# Varying a nanobody against a bacterial anti-sigma factor antagonist

The target, a bacterial anti-sigma factor antagonist: MEGASVNFEIADHEIDDVTHVIELAGEVDLYTAPEFKDRLVALIDQGKRRLVVDLSRTTFIDSTTLGVLVGGVKRLRPLGGALALVCSDANILKIFEITGLDRVFPIYRTRAEALAAVAETAS

The starting nanobody, numbered sequentially along its chain: EVQLVESGGGLVQPGRSLTLSCAASGSVSSLDVDGWYRQAPGKQRELVAAIGSKRAKYADSVKGRFTISRDNAKNSIYLQMNSLRPEDTALYYCARGGLLFLLKQYWGQGTQVTVSS

Co-folded model of the target and the binder:
């Protein structure tokens, strides 16, 4: 078992009946993005509408990661929901910038900021 | 825009090998995730192998027999298929999930692989 180089971890924290934080650590790639997707979809199916995806401990993303995030927004939009990101790593922020996805996802430096933002948009 | 053209399919006997190639056009990123899929008659299309910047992933049915690779300088994706079995018979498609193309997945037209005696 060599989870050490990626040290992938996924954790989630219920904030209230409709608000949830998903925290990702390590490398999110073609091997680990499916677990992230399954958790995201399950939370939306359980009634979560205000989601924060916290990338503060994420060290790598690729197109599968971005695909999961875009799919989450598309799933939430007809439900009146919102998804915000937490990220301060310049290398990961650059990926959102070069793809133009920083205009799709509101991105905040802290979890508190992201939680405040989704509370405002998902009323 | 990306165009993908597969080649290398054919009729082979069980136990033999084939190499599939996929020539891609357009911009490429190391963060793209590329793959080979197959569709047998009467079945849904299934993932065979995918390759990202750090590692590759395989369907259980092909592990140890198939190897995906790519050469970004040539904008090409390959599938080495060894120890072929009749159940590998299918139309094989390459696909690219492009980072720079709004994450749209692009597909080729496919190349037929038929394994029979």
């Amino acid at each position: 078992m060599e989870g050490a180089s990626v040290n992938f971890e996924i954790a989630d924290h219920e904030i209230d009946d409709v608000t949830h934080v998903i925290e990702l650590a390590g490398e999110v790639d073609l091997y680990t993005a499916p677990e992230f997707k399954d958790r995201l979809v399950a939370l939306i199916d359980q009634g979560k509408r205000r989601l924060v995806v916290d990338l503060s401990r994420t060290t790598f993303i690729d197109s599968t990661t971005l695909g999961v995030l875009v799919g989450g927004v598309k799933r939430l939009r007809p439900l009146g929901g919102a998804l915000a990101l937490v990220c301060s790593d310049a290398n990961i922020l650059k990926i959102f910038e070069i793809t133009g996805l920083d205009r799709v996802f509101p991105i905040y430096r802290t979890r508190a900021e992201a939680l405040a933002a989704v509370a405002e948009t998902a009323s | 825009e990306v165009q993908l053209v597969e080649s290398g399919g054919g009729l082979v006997q069980p136990g033999r090998s084939l190499t599939l190639s996929c020539a891609a056009s357009g911009s490429v990123s190391s963060l793209d995730v590329d793959g080979w899929y197959r569709q047998a008659p009467g079945k849904q299309r299934e993932l065979v192998a995918a390759i990202g910047s750090k590692r590759a992933k395989y369907a259980d049915s092909v592990k140890g027999r198939f190897t995906i690779s790519r050469d970004n300088a040539k904008n090409s994706i390959y599938l080495q298929m060894n120890s072929l079995r009749p159940e590998d018979t299918a139309l094989y498609y390459c696909a690219r999930g492009g980072l720079l193309f709004l994450l749209k997945q692009y597909w080729g037209q496919g190349t037929q692989v038929t394994v029979s005696s």

All structures here were computed, so every effect on binding should be read as a prediction rather than a measurement.

## The binder loops around target Leu30, Tyr31 and Ser63

The first step changed binder valine 33 to histidine and leucine 103 to glutamine. Val33, in CDR1, lay against target Leu30 and Thr64 and made a backbone hydrogen bond to Ser63. Leu103, in CDR3, touched target Ser63, Leu66 and Val70. The variant was inferior by the score and had no reliable pose, perhaps because histidine fitted poorly in valine's space. The starting design remained the parent sequence, the best so far and the basis for further mutations.

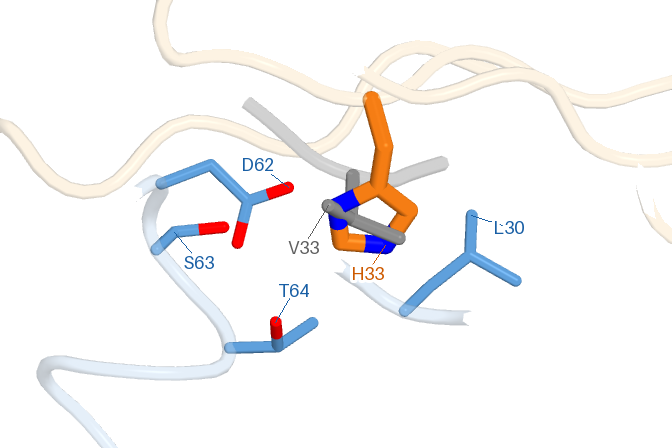
Valine 33 to histidine near target Leu30, Ser63 and Thr64, with the old side chain gray, the new one orange and target residues blue. Each close-up shows one of several predicted models, with close polar atoms joined by dashes; the text follows the consensus of the predictions, so the two can differ.

In CDR2, lysine 54 to glutamine was paired with arginine 55 to glycine. Lys54 had formed a salt bridge with target Glu27 and touched Phe60, while Arg55 bridged to target Asp29 and touched Tyr31. The pair was predicted to be damaging. No dependable complex emerged, but removing positive charges opposite acidic residues was a plausible cause.

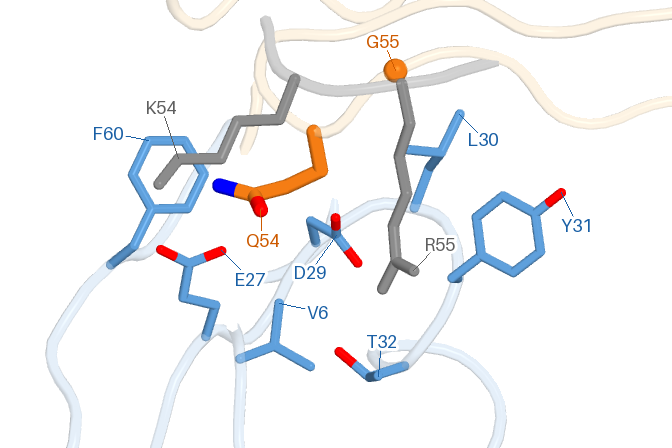
Lysine 54 to glutamine and arginine 55 to glycine, overlaid on the parent pose near target Glu27, Asp29, Tyr31 and Phe60.

Next came alanine 56 to glutamate and lysine 57 to leucine. The backbone of Ala56 had hydrogen-bonded to target Tyr31, and Lys57 rested on target Leu30 and Tyr31. This variant scored as inferior, and its placement was uncertain. A more negative loop may have suited the nearby acidic residues poorly.

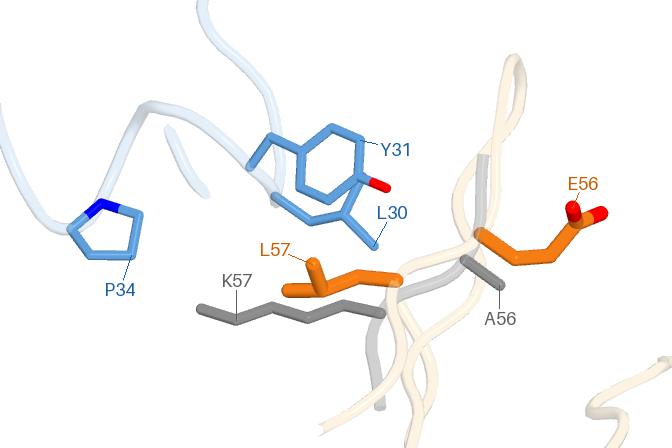
Alanine 56 to glutamate and lysine 57 to leucine beside target Leu30, Tyr31 and Pro34.

Valine 33 to leucine and lysine 57 to methionine altered two residues that both touched target Leu30. Together they were predicted to be damaging, with no clear binding pose. Both replacements were hydrophobic, which suggested that greasiness alone was not enough here.

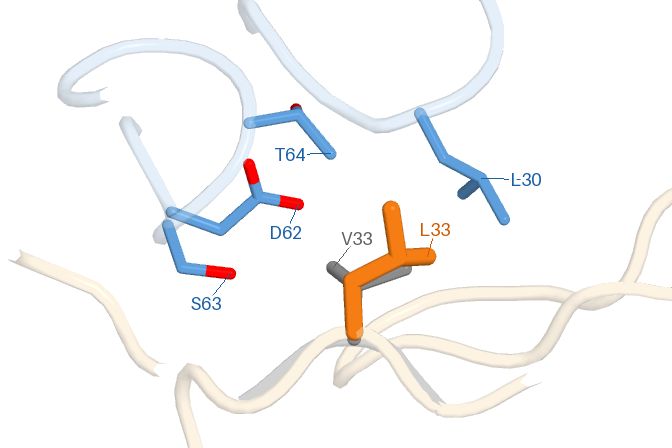
Valine 33 to leucine, overlaid on the parent pose near target Leu30, Asp62, Ser63 and Thr64.

Another step combined alanine 50 to phenylalanine with leucine 99 to histidine. Ala50 had only grazed target Leu30, whereas Leu99 sat against target Ser63 and Thr99. By the score, the result was inferior. It could not be placed reliably, so crowding by the new rings was only a possibility.

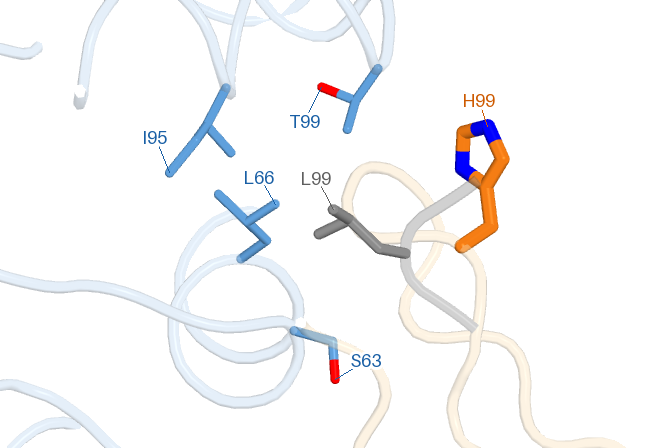
Leucine 99 to histidine, overlaid on the parent pose near target Ser63, Leu66, Ile95 and Thr99.

Lysine 57 to tyrosine and leucine 99 to alanine put a ring where the binder met target Leu30 and Tyr31, and shortened the side chain by target Ser63 and Thr99. The combination was predicted to be damaging. Without a trustworthy pose, contacts could not explain why, and neither mutation could be blamed alone.

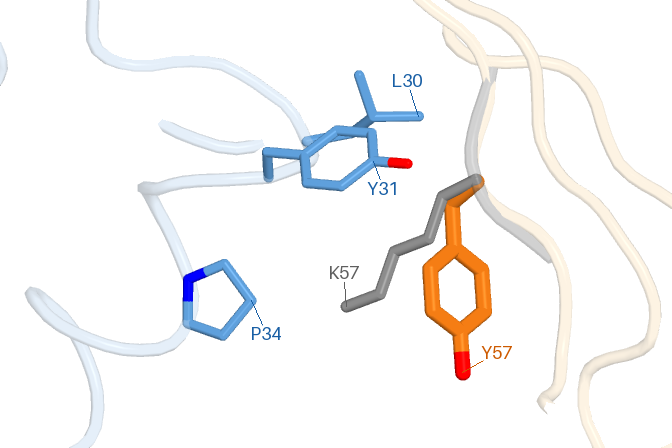
Lysine 57 to tyrosine, overlaid on the parent pose near target Leu30, Tyr31 and Pro34.

## CDR3 beside target Ser63

The following step changed glycine 97 to isoleucine and phenylalanine 101 to glycine. Gly97 had made a backbone hydrogen bond to target Ser63, and Phe101 had no consistent target contact. This variant was superior by the score and became the parent sequence. Ile97 kept the bond and added packing against Ser63, while Gly101 still lacked a steady partner. The added packing was a likely explanation, although the mutations were not tested separately.

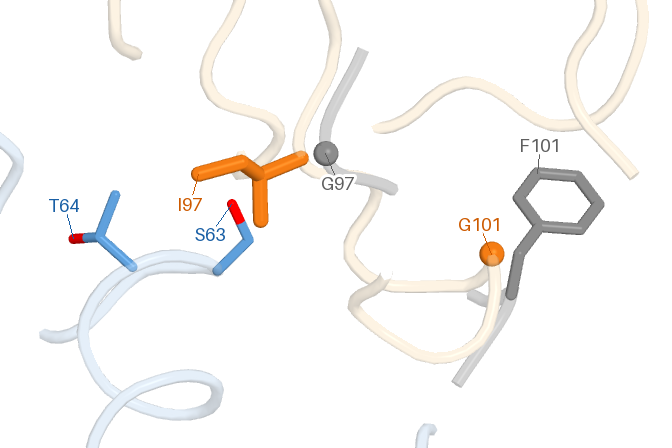
Glycine 97 to isoleucine and phenylalanine 101 to glycine, with target Ser63 and Thr64.

## CDR2 along target Asp29, Leu30 and Tyr31

On this background, glycine 52 to isoleucine accompanied lysine 57 to tryptophan. Gly52 had brushed target Leu30, and Lys57 leaned on target Tyr31. The change was predicted to be damaging. The nanobody adopted a different pose, with Ile52 against target Thr99 and Trp57 against target Lys94 and Ile98, possibly because the original arrangement could not hold the extra bulk.

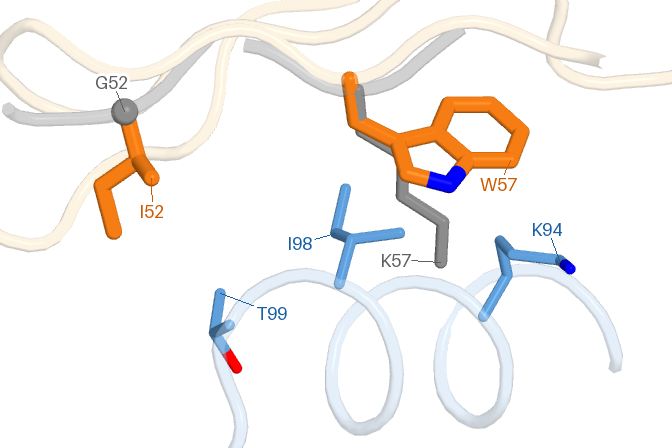
Glycine 52 to isoleucine and lysine 57 to tryptophan near target Lys94, Ile98 and Thr99, with the parent overlaid on the variant's pose.

Alanine 50 to isoleucine and lysine 57 to methionine replaced residues that skimmed target Leu30 and rested on target Tyr31, respectively. The variant was far inferior by the score and yielded no credible pose. Crowding at position 50, loss of the lysine's charge, or both could have contributed.

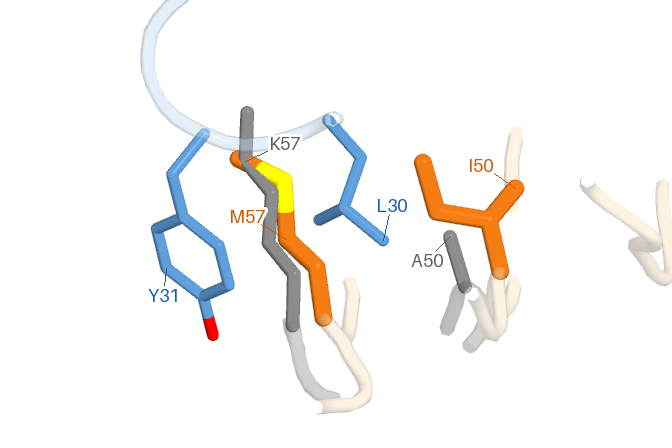
Alanine 50 to isoleucine and lysine 57 to methionine beside target Leu30 and Tyr31.

Arginine 55 to serine was then tried with lysine 57 to isoleucine. Both original residues had touched target Tyr31, and Arg55 also paired with target Asp29. These mutations were predicted to be severely damaging. The pose was unresolved, but the result again suggested that this surface favored long, basic side chains.

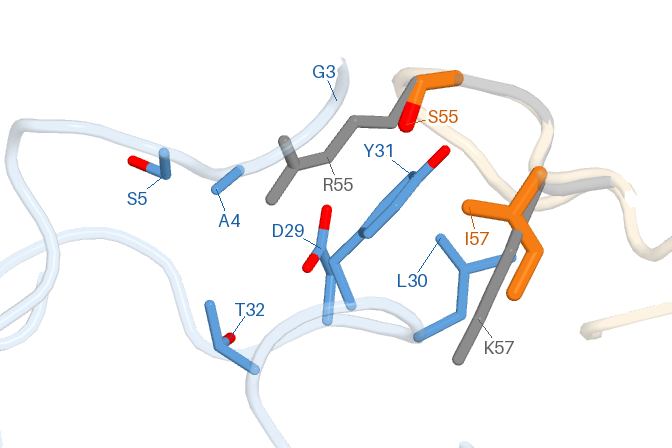
Arginine 55 to serine and lysine 57 to isoleucine, overlaid on the parent pose near target Asp29, Leu30 and Tyr31.

## The target helices and neighboring Asp62

In CDR3, leucine 100 to asparagine came with leucine 103 to alanine. Leu100 had scarcely reached target Ile98, while Leu103 contacted target Ser63 and Leu66. Far superior by the score, this variant became the parent sequence. Asn100 grazed target Thr99, Ala103 retained the contact with Leu66, and binder Leu102 newly met target Leu101. Trimming its neighbors may have let Leu102 settle against the hydrophobic helical surface.

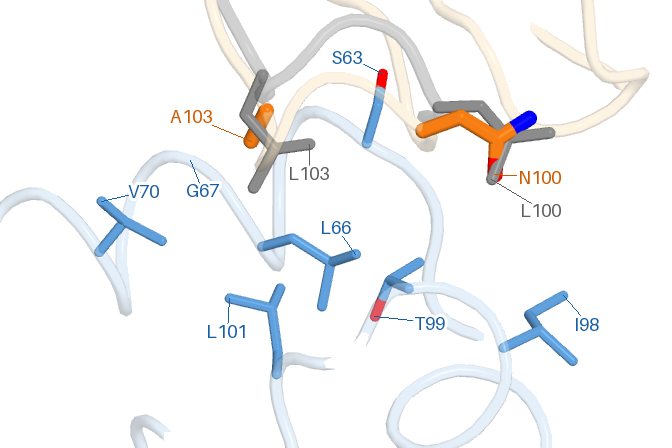
Leucine 100 to asparagine and leucine 103 to alanine near target Leu66, Ile98, Thr99 and Leu101.

The next mutations were glycine 52 to asparagine and leucine 99 to alanine. Gly52 had only glancing contact with target Leu30, and Leu99 pressed against target Ser63, Leu66 and Thr99. The pair was predicted to be strongly advantageous, and both were carried forward. Asn52 hydrogen-bonded to target Asp29 and Asp62 and lay against Leu30 and Asp62, while Ala99 only brushed the leucine's former partners.

Elsewhere, binder Arg55 gained a salt bridge to target Glu27, Lys57 a hydrogen bond to the backbone of target Leu30, and Ile97 contact with target Thr64. Binder Leu31 lost its packing against target Phe60 and Asp62, as did Lys54 against target Glu27, though that salt bridge remained. An amide donating hydrogen bonds to the aspartates probably helped. The share due to Ala99, seen earlier in an inferior pair, was unclear.

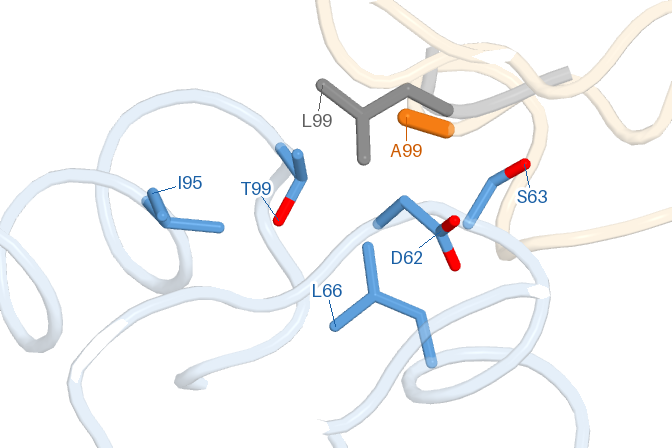
Leucine 99 to alanine beside target Ser63, Leu66, Ile95 and Thr99.

## The target's acidic patch and the helix at Ser63

Asparagine 52 to valine and lysine 54 to valine replaced the binder's partners for target Asp29 and Asp62, and for target Glu27 and Phe60. The score placed this variant as far inferior, and no reliable pose was found. A likely reason was that valine side chains could supply neither hydrogen bonds nor charge.

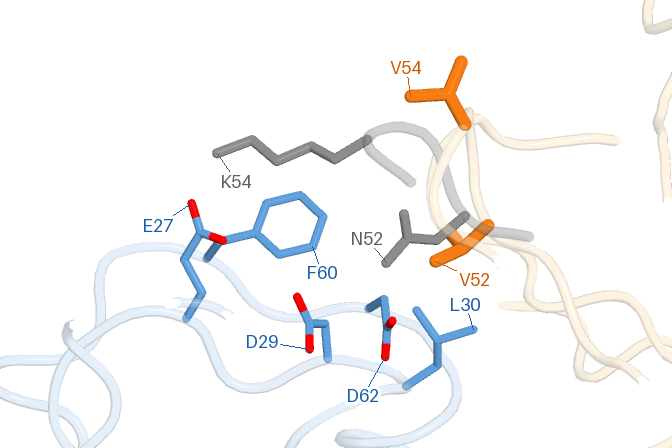
Asparagine 52 to valine and lysine 54 to valine near target Glu27, Asp29, Phe60 and Asp62.

Isoleucine 97 to aspartate was combined with alanine 103 to leucine. Ile97 had covered target Ser63 and Thr64, and Ala103 touched target Leu66. The step was predicted to be highly damaging. Asp97 kept only the backbone bond to Ser63. Leu103 reached target Leu66 and Val70, but binder Leu102 lost target Leu101, and Lys57 lost its bond to target Leu30. Lost packing and a negative charge near the acidic patch may have outweighed the leucine's longer reach.

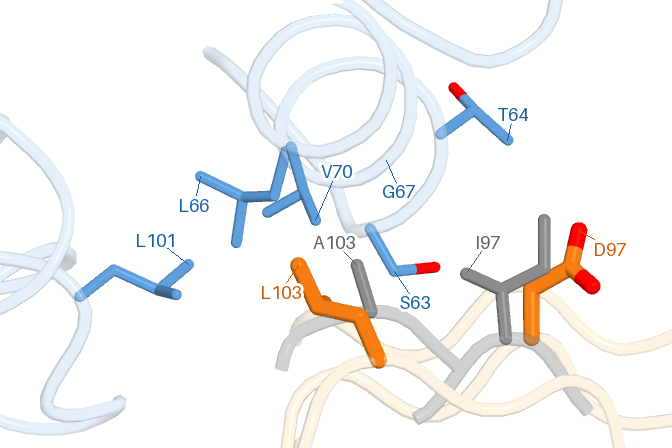
Isoleucine 97 to aspartate and alanine 103 to leucine near target Ser63, Thr64, Leu66 and Val70.

Lysine 54 to arginine and arginine 55 to glycine followed. Both old residues had bridged to target Glu27, with Arg55 also engaging target Asp29 and Tyr31. The variant was inferior by the score. Arg54 preserved the lysine's contacts, but Gly55 merely skimmed target Leu30 and Tyr31, and binder Asn52 lost its bond to Asp29. This pointed to position 55 as the likelier cause.

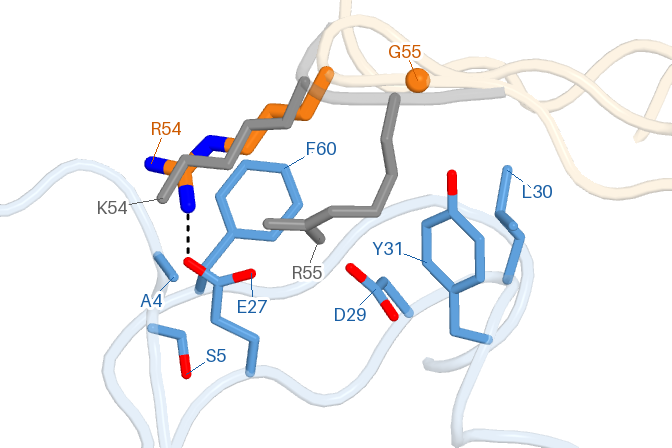
Lysine 54 to arginine and arginine 55 to glycine near target Glu27, Asp29, Tyr31 and Phe60.

Lysine 54 to arginine was also paired with alanine 56 to threonine. Lys54 had contacted target Glu27 and Phe60, and the Ala56 backbone bonded to target Tyr31. The mutations were predicted to be tolerated, scoring about level with the parent sequence, which was retained. Both replacements kept those contacts, although binder Arg55 lost its bridge to Glu27. Conserving the charge and the backbone bond apparently sufficed.

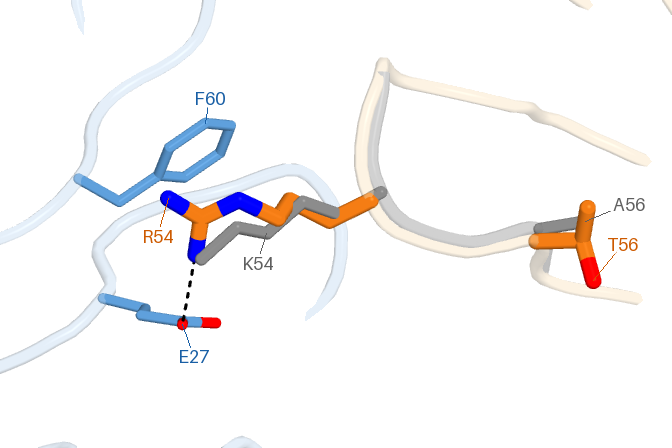
Lysine 54 to arginine and alanine 56 to threonine, with target Glu27 and Phe60.

Valine 33 to glutamate was tested with lysine 54 to isoleucine. Val33 had nestled among target Leu30, Asp62 and Thr64, while Lys54 paired with target Glu27. The outcome was far inferior by the score, with no dependable pose. Placing a carboxylate beside Asp62 while removing a salt bridge probably spoiled the charge match.

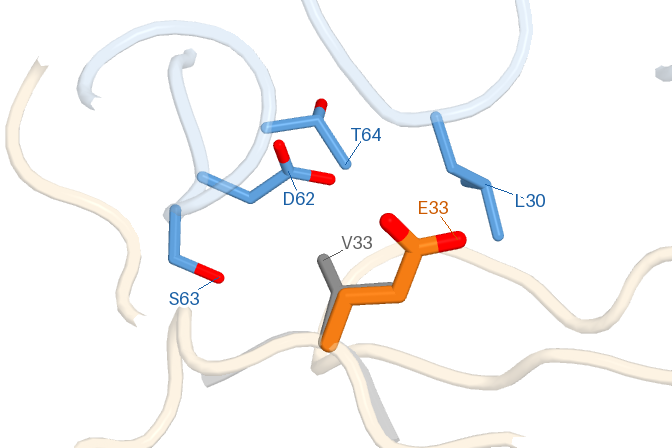
Valine 33 to glutamate, overlaid on the parent pose near target Leu30, Asp62, Ser63 and Thr64.

## The interface as a whole

The best design carried Asn52, Ile97, Ala99, Asn100, Gly101 and Ala103. It was far superior to the start by the score, and its interface was modeled with confidence.

Its sequence: EVQLVESGGGLVQPGRSLTLSCAASGSVSSLDVDGWYRQAPGKQRELVAAINSKRAKYADSVKGRFTISRDNAKNSIYLQMNSLRPEDTALYYCARIGANGLAKQYWGQGTQVTVSS

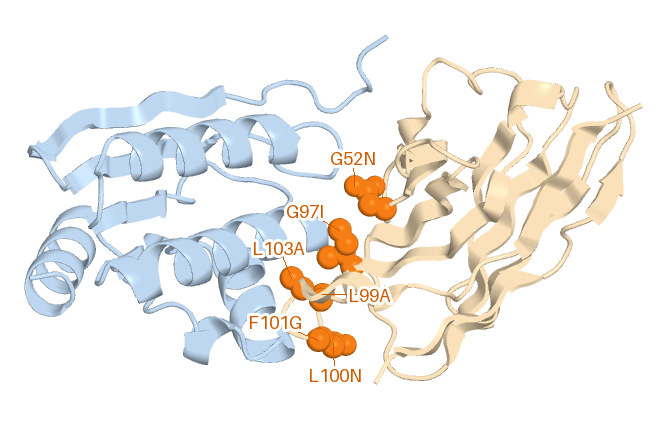
The whole final complex, with the target pale blue, the binder pale orange and side chains that differ from the start as orange spheres.

Opposite target Glu27, Asp29 and Asp62, the predictions favored a polar, positively charged CDR2: a hydrogen-bonding asparagine at 52, lysine or arginine at 54, and arginine at 55. They also favored keeping binder Lys57 against target Leu30 and Tyr31. Position 56 bonded through its backbone and accepted alanine or threonine.

Around target Ser63, the preferred binder residues were the aliphatic Leu31, Val33 and Ile97, each combining a backbone hydrogen bond with packing. Along the helices, the predictions favored small residues at binder positions 99 and 103, with Leu102 reaching target Leu101.

They disfavored variants that stripped positive charge from CDR2, added acidic residues at 33, 56 or 97, enlarged residue 33, or put larger hydrophobic side chains at 50 or 52. Because every step changed two residues, each single-position preference remained an inference.